Nanobody binding to a lipoprotein

The surface this nanobody covers on its target, a lipoprotein, combines beta strands with neighbouring loops. All structures and shifts in binding described here come from computation, not experiment.

Target sequence: MKKLPHLIGYAVVAATAGLIASCGTTVDSSDHTKHESSSAPSTTRTAGTPSAADVLGPPGVVPLTTPQPPAKLIVDPPIPEALAKGQVFIQYRAENLRIEPVFGPEALKVTPRIGHIHVVVDGAPWHWADASGEPVILVGLPPGPHKVEIILADANHHPLDHVTADFVVP

Starting nanobody: ELQLVESGGGLVQAGGSLTVSCAASGFAVRDYPMHWSRQAPGKERELVATISPFGTIYYADTVKGRFTISRDNAKNTLYLQMNSLKPEDTAMYYCARTSLSLPLEIYWGQGTQVTVSG

Computed backbone of the complex, before any changes:
Amino acid sequence: MKKLPHLIGYAVVAATAGLIASCGTTVDSSDHTKHESSSAPSTTRTAGTPSAADVLGPPGVVPLTTPQPPAKLIVDPPIPEALAKGQVFIQYRAENLRIEPVFGPEALKVTPRIGHIHVVVDGAPWHWADASGEPVILVGLPPGPHKVEIILADANHHPLDHVTADFVVP
Amino acid sequence: ELQLVESGGGLVQAGGSLTVSCAASGFAVRDYPMHWSRQAPGKERELVATISPFGTIYYADTVKGRFTISRDNAKNTLYLQMNSLKPEDTAMYYCARTSLSLPLEIYWGQGTQVTVSG
């Protein structure tokens, strides 16, 4: 419980904007331990109601028995127009990894690979996991130079790739 | 068992140099965010330098250009090379590891004293 107080000095970080995985899903892999065989469904269906597959398309999750291609993080520079107003918007995407708010060792078996990012501002020892897939938004940073490291991680928080964004807040 | 053991502190004259070390066990330093912090008497503990698992480094403005953080992954050891030391650098220096997940947990060593005289 021993925190560094002055590391909180610019904690006006928009982590709450789009931060979903702030341990709201601490249920890591207890999902299937009670998978009893009564999951065989009745196929009775109301006519005219489209199924989830009809609306959403096929699920992207398939068990994998072969190695996956390496995951890669691609990060754009902060959007200049927002940065000029002191607001940092950083768009990113991942290759060979889906951003999903599912965590734990059993989630490592999912294909295509799932994971999330971690955001580290100015080397702070605190950081957060972001599984929203939305741009990273930082507000309230003091004027001057800043460094943000975005770390791509698998579903069990192992680092896979990273990009550093350097910028100046006016 | 997870351990962080700092060493290398001591008395040094202003303008001098000193390297402190942090020997880690129970985990690999390359896999975790690692940092040095310091606490002077009567003051709050403050961040000095960090190194991410990918080697991304940050320095506090008060030490930038004078201090160097590094790690030796084969020895599982974190270092802080301190040059051009000033009396205001006098503090207990702590090595720390930050958790990879939330909630955030920081694991601290017991510290090593650095005293800069003159």

Numbering runs sequentially along each chain, not by an antibody scheme. Each design is built from and compared with the current lead, initially the starting nanobody. CDR1, CDR2 and CDR3 are its binding loops.

Ile106 in CDR3 rests against target Pro125. Does predicted binding get worse or better with p.Ile106Val? Worse, most likely. No reliable placement emerges, so it is unclear why losing one carbon matters in this setting.

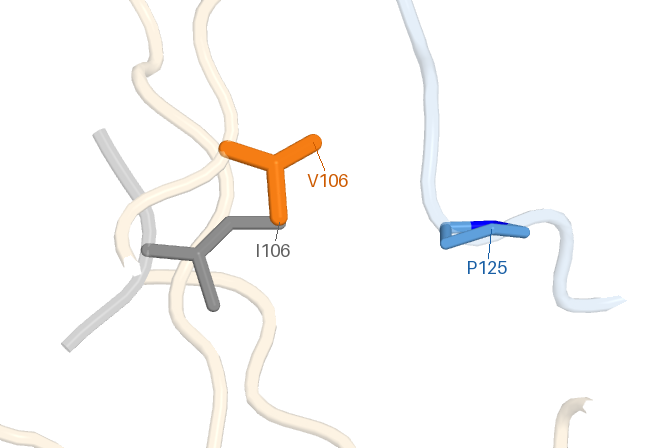
The p.Ile106Val change beside target Pro125, with the old side chain gray, the new one orange and the target blue. Here and below, any dashes link polar atoms that lie close in one sampled model; some don't hold up in repeat predictions, and the text doesn't count them.

Leu102 in CDR3 only grazes target Ala129. Would p.Leu102Arg tighten or loosen the modelled grip? Loosen it. The binder's position is uncertain, but a long, charged side chain may be hard to accommodate here.

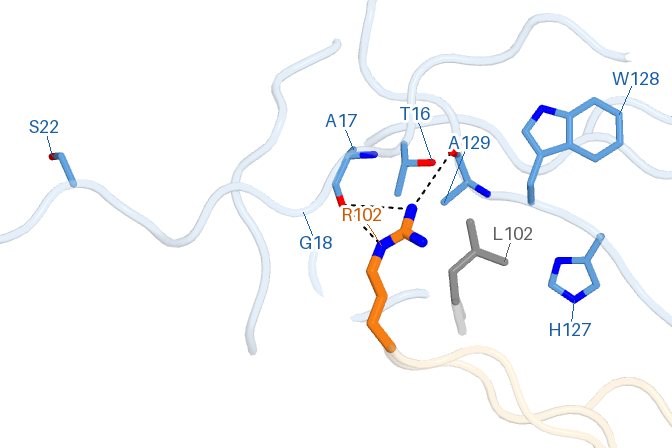
The p.Leu102Arg change near target His127, Trp128 and Ala129.

Binder His35 and Thr98 touch target Pro125, with Thr98 hydrogen-bonding to its backbone, while Thr50 meets target Gly123 and Leu102 brushes target Ala129. If the binder carries p.His35Trp, p.Thr50Ile, p.Thr98Leu and p.Leu102Gln, is binding expected to strengthen? No, it is expected to weaken. There is no dependable structure to inspect. Leucine lacks threonine's bonding hydroxyl, but any of the changes could be responsible.

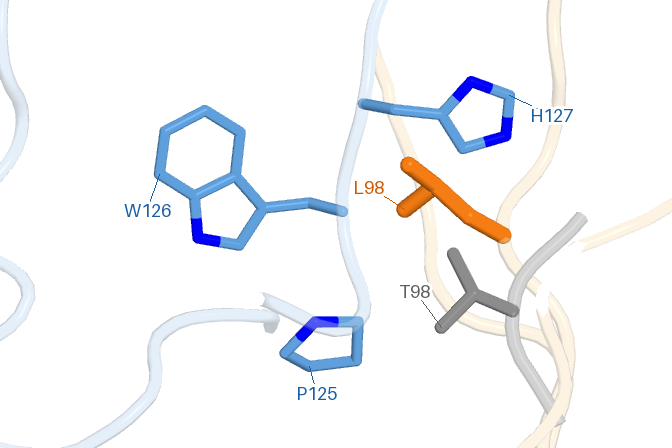
The p.Thr98Leu change beside target Pro125, Trp126 and His127.

In CDR2, Thr50 touches target Gly123, and Phe54 nestles against target Ile151 and the stretch from Pro159 to His162. Does predicted binding survive p.Thr50Val and p.Phe54Arg intact? No, it weakens. The new contacts are uncertain. Trading a well-packed ring for a charge is plausibly costly, though that change is not tested alone.

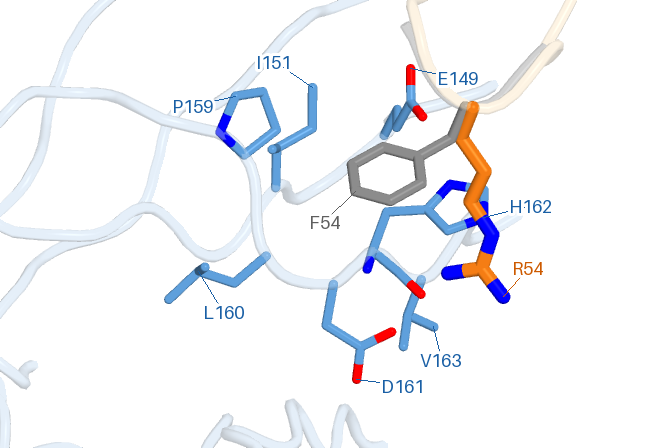
The p.Phe54Arg change overlaid on the earlier pose, near target Ile151, Pro159 and His162.

Binder Ser52 hydrogen-bonds to target Glu149, and Ser101 lies against target His157. Is p.Ser52Asp with p.Ser101Asn a predicted gain, a loss, or neutral? A loss. No trustworthy arrangement results. Aspartate may repel the target glutamate, although asparagine could also contribute.

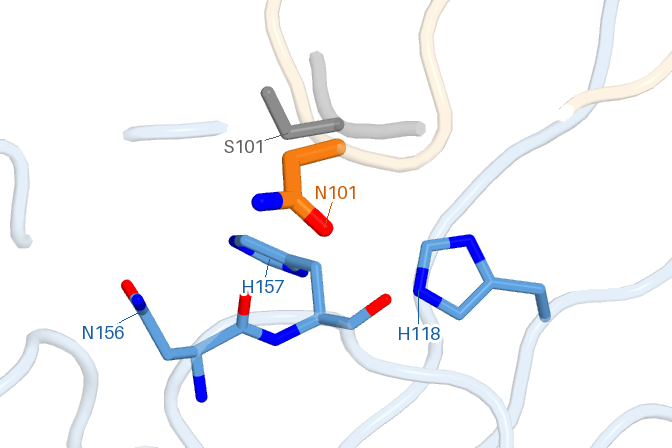
The p.Ser101Asn change overlaid on the earlier pose, near target His118, Asn156 and His157.

Does p.Ser52Lys, replacing that same partner of target Glu149, improve, impair or maintain computed binding? It likely impairs it. The binder cannot be placed with confidence. Lysine offers a complementary charge, so the result suggests that a small hydrogen-bonding group matters more here.

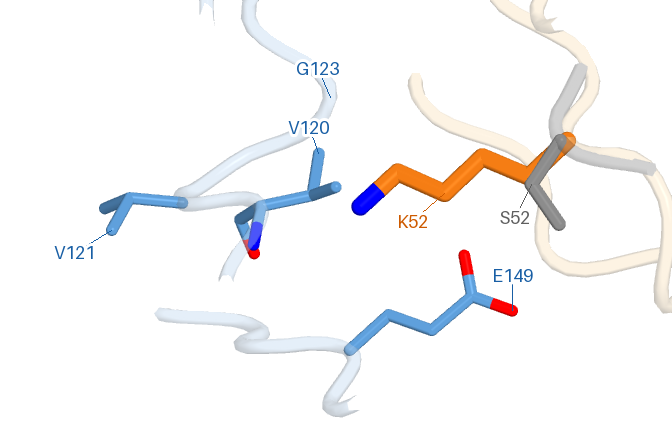
The p.Ser52Lys change overlaid on the earlier pose, near target Val120, Gly123 and Glu149.

Pro33 in CDR1 scarcely reaches target His127. Is predicted binding worse or better with p.Pro33Leu? Far better, most likely, and this design becomes the current lead. Leu33 presses against target Val120 and His127, apparently filling unused space with a nonpolar side chain. As the binder shifts, its Thr56 gains a hydrogen bond to target His162, and its Leu100 meets target His118 and forms a backbone hydrogen bond to target His157.

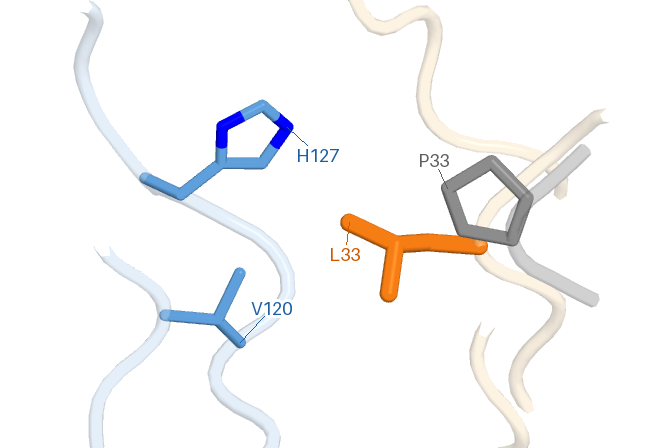
The p.Pro33Leu change beside target Val120 and His127.

Tyr58 in CDR2 covers target Asp122 and Gly123, while binder Leu102 now touches target Phe103, Ala129 and His157. Would p.Tyr58Leu with p.Leu102Ile tighten or loosen the predicted grip? Loosen it greatly. Leu58 keeps the old partners and adds target Lys147, but Ile102 retains only Ala129. The binder moves and its Thr56 loses the bond to target His162, so either change may disturb the wider fit.

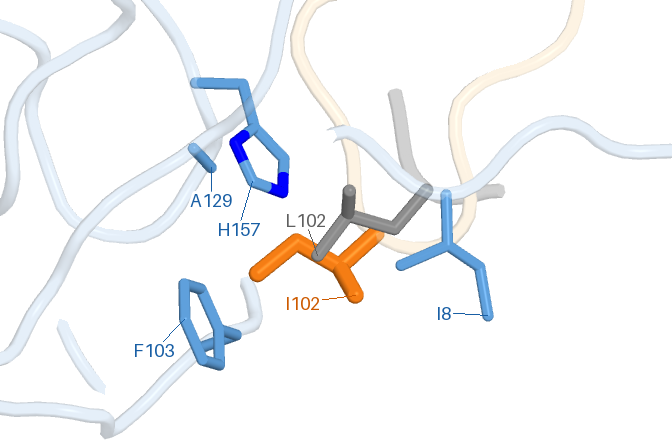
The p.Leu102Ile change near target Phe103, Ala129 and His157.

Binder Tyr58 lies on target Asp122 and Gly123. In CDR3, Thr98 bonds to target Pro125, Leu104 touches target His127, and Tyr107 meets target Met1 and Lys2. Would p.Tyr58Arg, p.Thr98Pro, p.Leu104Thr and p.Tyr107Phe strengthen modelled binding? No, it would weaken sharply. Arg58 and Pro98 make backbone-mediated hydrogen bonds with target Asp122 and His127 respectively, but Thr104 and Phe107 find no lasting partners. The binder shifts, and its Thr56 and Ser99 lose bonds to target His162 and His127. These losses seem to outweigh the gains.

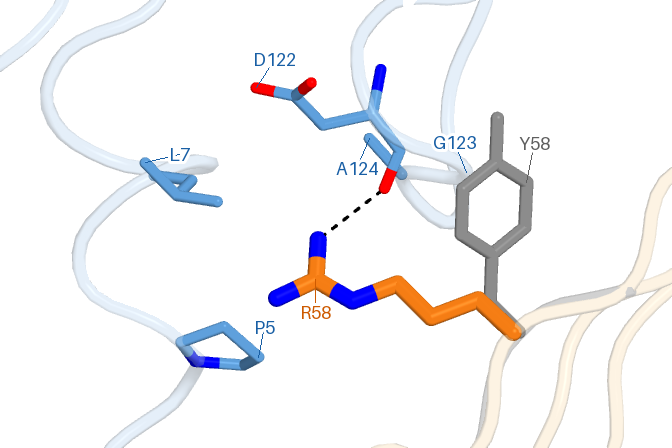
The p.Tyr58Arg change near target Asp122, Gly123 and Ala124, with the old binder overlaid on the new pose.

Leu100 in CDR3 contacts target His118, His127 and Pro159, and its backbone bonds to target His118 and His157. Does predicted binding survive p.Leu100Ile together with p.Tyr58Leu, which replaces the ring over target Asp122 and Gly123? No, it weakens greatly. No convincing complex emerges. Isoleucine's branch near the backbone might distort CDR3, but Leu58 also appears in an earlier large loss.

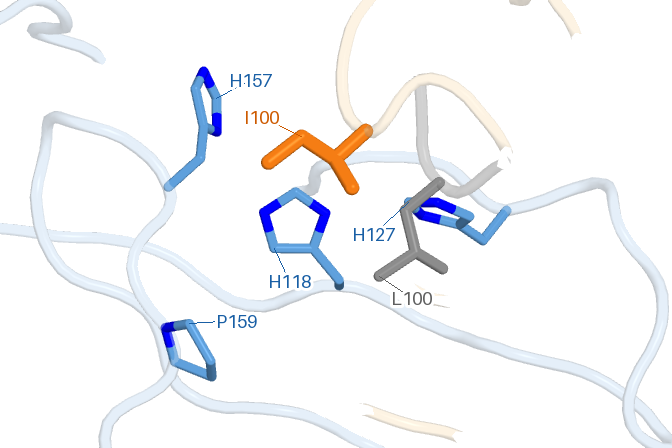
The p.Leu100Ile change among target His118, His127, His157 and Pro159.

Arg97 in CDR3 has no stable target partner, whereas binder Tyr58 has Asp122 and Gly123. Is p.Tyr58Ile with p.Arg97Gly a computed gain, a loss, or neutral? About neutral, so the current lead stays. Ile58 keeps those partners and adds target Lys147, while binder Thr50 and Thr56 lose hydrogen bonds to target Gly123 and His162. Neither the tyrosine nor those bonds appear essential, at least alongside Gly97.

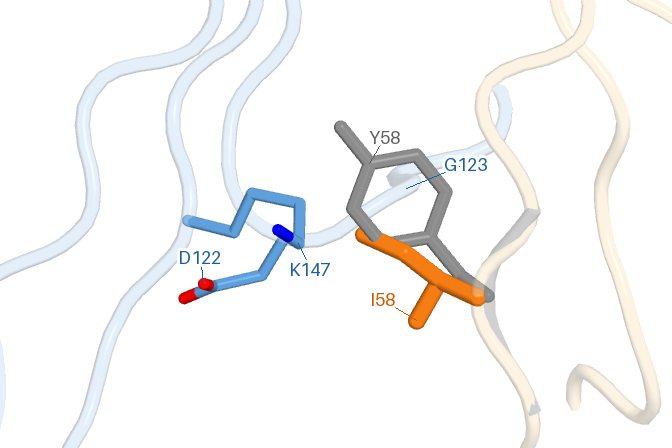
The p.Tyr58Ile change near target Asp122, Gly123 and Lys147, with the old binder overlaid on the new pose.

Arg30 and Tyr32 in CDR1 make no lasting target contact. In CDR3, Leu104 touches target His127, and Ile106 touches target Pro125 and Trp126. Do p.Arg30Ser, p.Tyr32Asn, p.Leu104Tyr and p.Ile106Val improve, impair or maintain predicted binding? They likely improve it, and all enter the current lead. In a shifted pose, Tyr104 spreads across target His118, His127 and Trp128, Val106 keeps Pro125, and the CDR1 pair stays unengaged. The broader ring may offset contacts lost elsewhere, but its effect is not isolated. Val106, unfavorable alone at the start, is tolerated in this company.

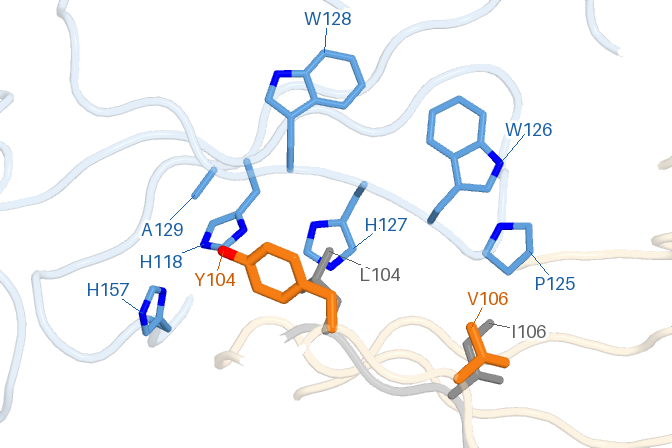
The p.Leu104Tyr and p.Ile106Val changes near target His118, Pro125, His127 and Trp128.

Neither binder Val29 nor Leu102 now touches the target consistently. With p.Val29Ile and p.Leu102Gly, would modelled binding get stronger? Yes, and both join the current lead. Neither new residue makes steady contact, but the binder resettles. Its Pro103 forms a backbone-to-backbone hydrogen bond with target His127, and its Leu47 and Leu100 meet target Pro125 and His157 respectively, while Tyr104 keeps only target Trp128. Glycine's flexibility may let CDR3 settle, though Ile29 could contribute.

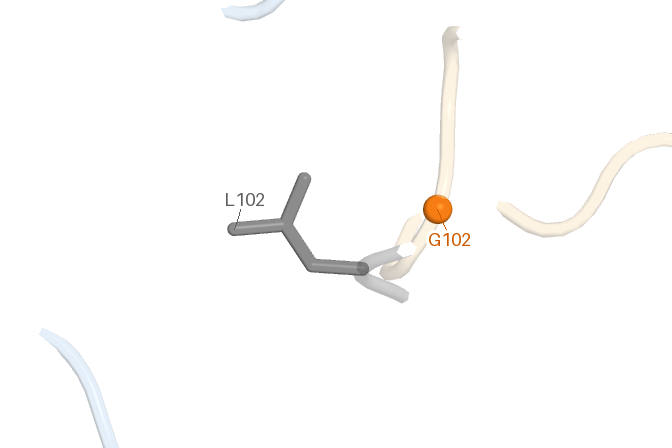
The p.Leu102Gly change, with no target residue close enough to draw.

Binder Phe54 still sits against target Ile151 and Pro159 through His162. Does computed binding come through p.Phe54Tyr intact? No, it weakens greatly. Tyr54 hydrogen-bonds to the backbone of target Leu160 and Asp161, yet packing against Leu160 disappears, as do the contacts just gained by binder Leu47, Leu100 and Pro103. Accommodating the hydroxyl may strain the fit elsewhere.

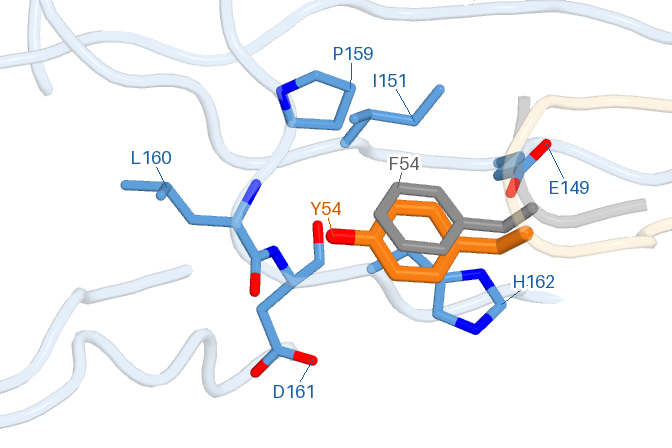
The p.Phe54Tyr change beside target Ile151 and Pro159 through His162.

Binder Leu33 rests on target Val120 and His127, and Ile57 in CDR2 skims target Lys147. Does predicted binding get worse or better with p.Leu33Phe and p.Ile57Thr? Most likely neither, and the current lead stays. Phe33 additionally reaches target Ile151, Thr57 has no steady partner, and binder Tyr58 gains a hydrogen bond to target Glu149. The contacts do not explain why these additions bring no benefit.

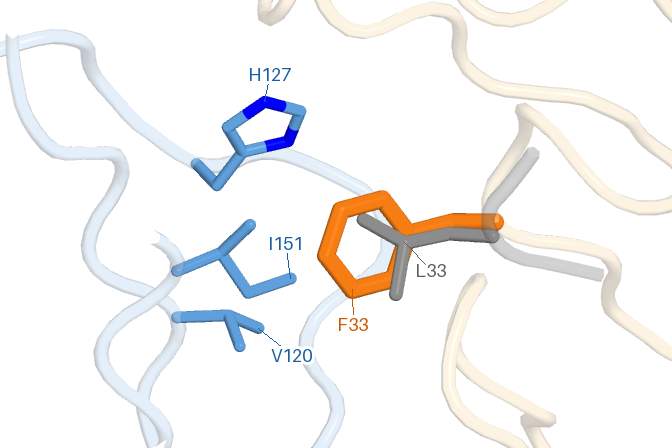
The p.Leu33Phe change beside target Val120, His127 and Ile151.

The best design overall carries p.Val29Ile, p.Arg30Ser, p.Tyr32Asn, p.Pro33Leu, p.Leu102Gly, p.Leu104Tyr and p.Ile106Val. It is predicted to bind far better than the start, with a confidently modelled interface.

Final sequence: ELQLVESGGGLVQAGGSLTVSCAASGFAISDNLMHWSRQAPGKERELVATISPFGTIYYADTVKGRFTISRDNAKNTLYLQMNSLKPEDTAMYYCARTSLSGPYEVYWGQGTQVTVSG

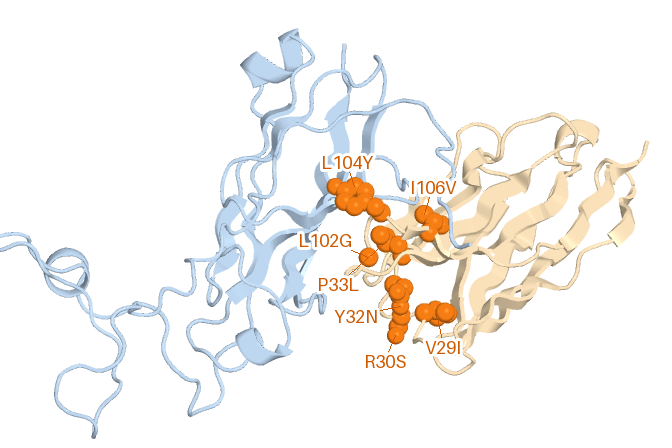
The final complex, with the target pale blue, the binder pale orange and side chains that differ from the start as orange spheres.

Against this target, the predictions favor a sizeable nonpolar side chain at binder position 33, over target Val120 and His127. They also favor Phe54 against target Ile151 and Pro159 through His162, and the small hydroxyl side chains of Ser52 and Thr56 facing target Glu149. Binder His35, Leu47, Thr50, Tyr58, Thr98 and Val106 hold the target loop from Asp122 to Pro125, with both threonines bonding to its backbone. In CDR3, the favored combination has Leu100 on target His118, His157 and Pro159, a flexible Gly102, Pro103 bonded to target His127, and aromatic Tyr104 on target Trp128, although that evidence comes from grouped changes. The predictions argue against a charge at binder position 52, tyrosine and probably arginine at 54, arginine at 102, and accepting new hydrogen bonds at the expense of the surrounding fit.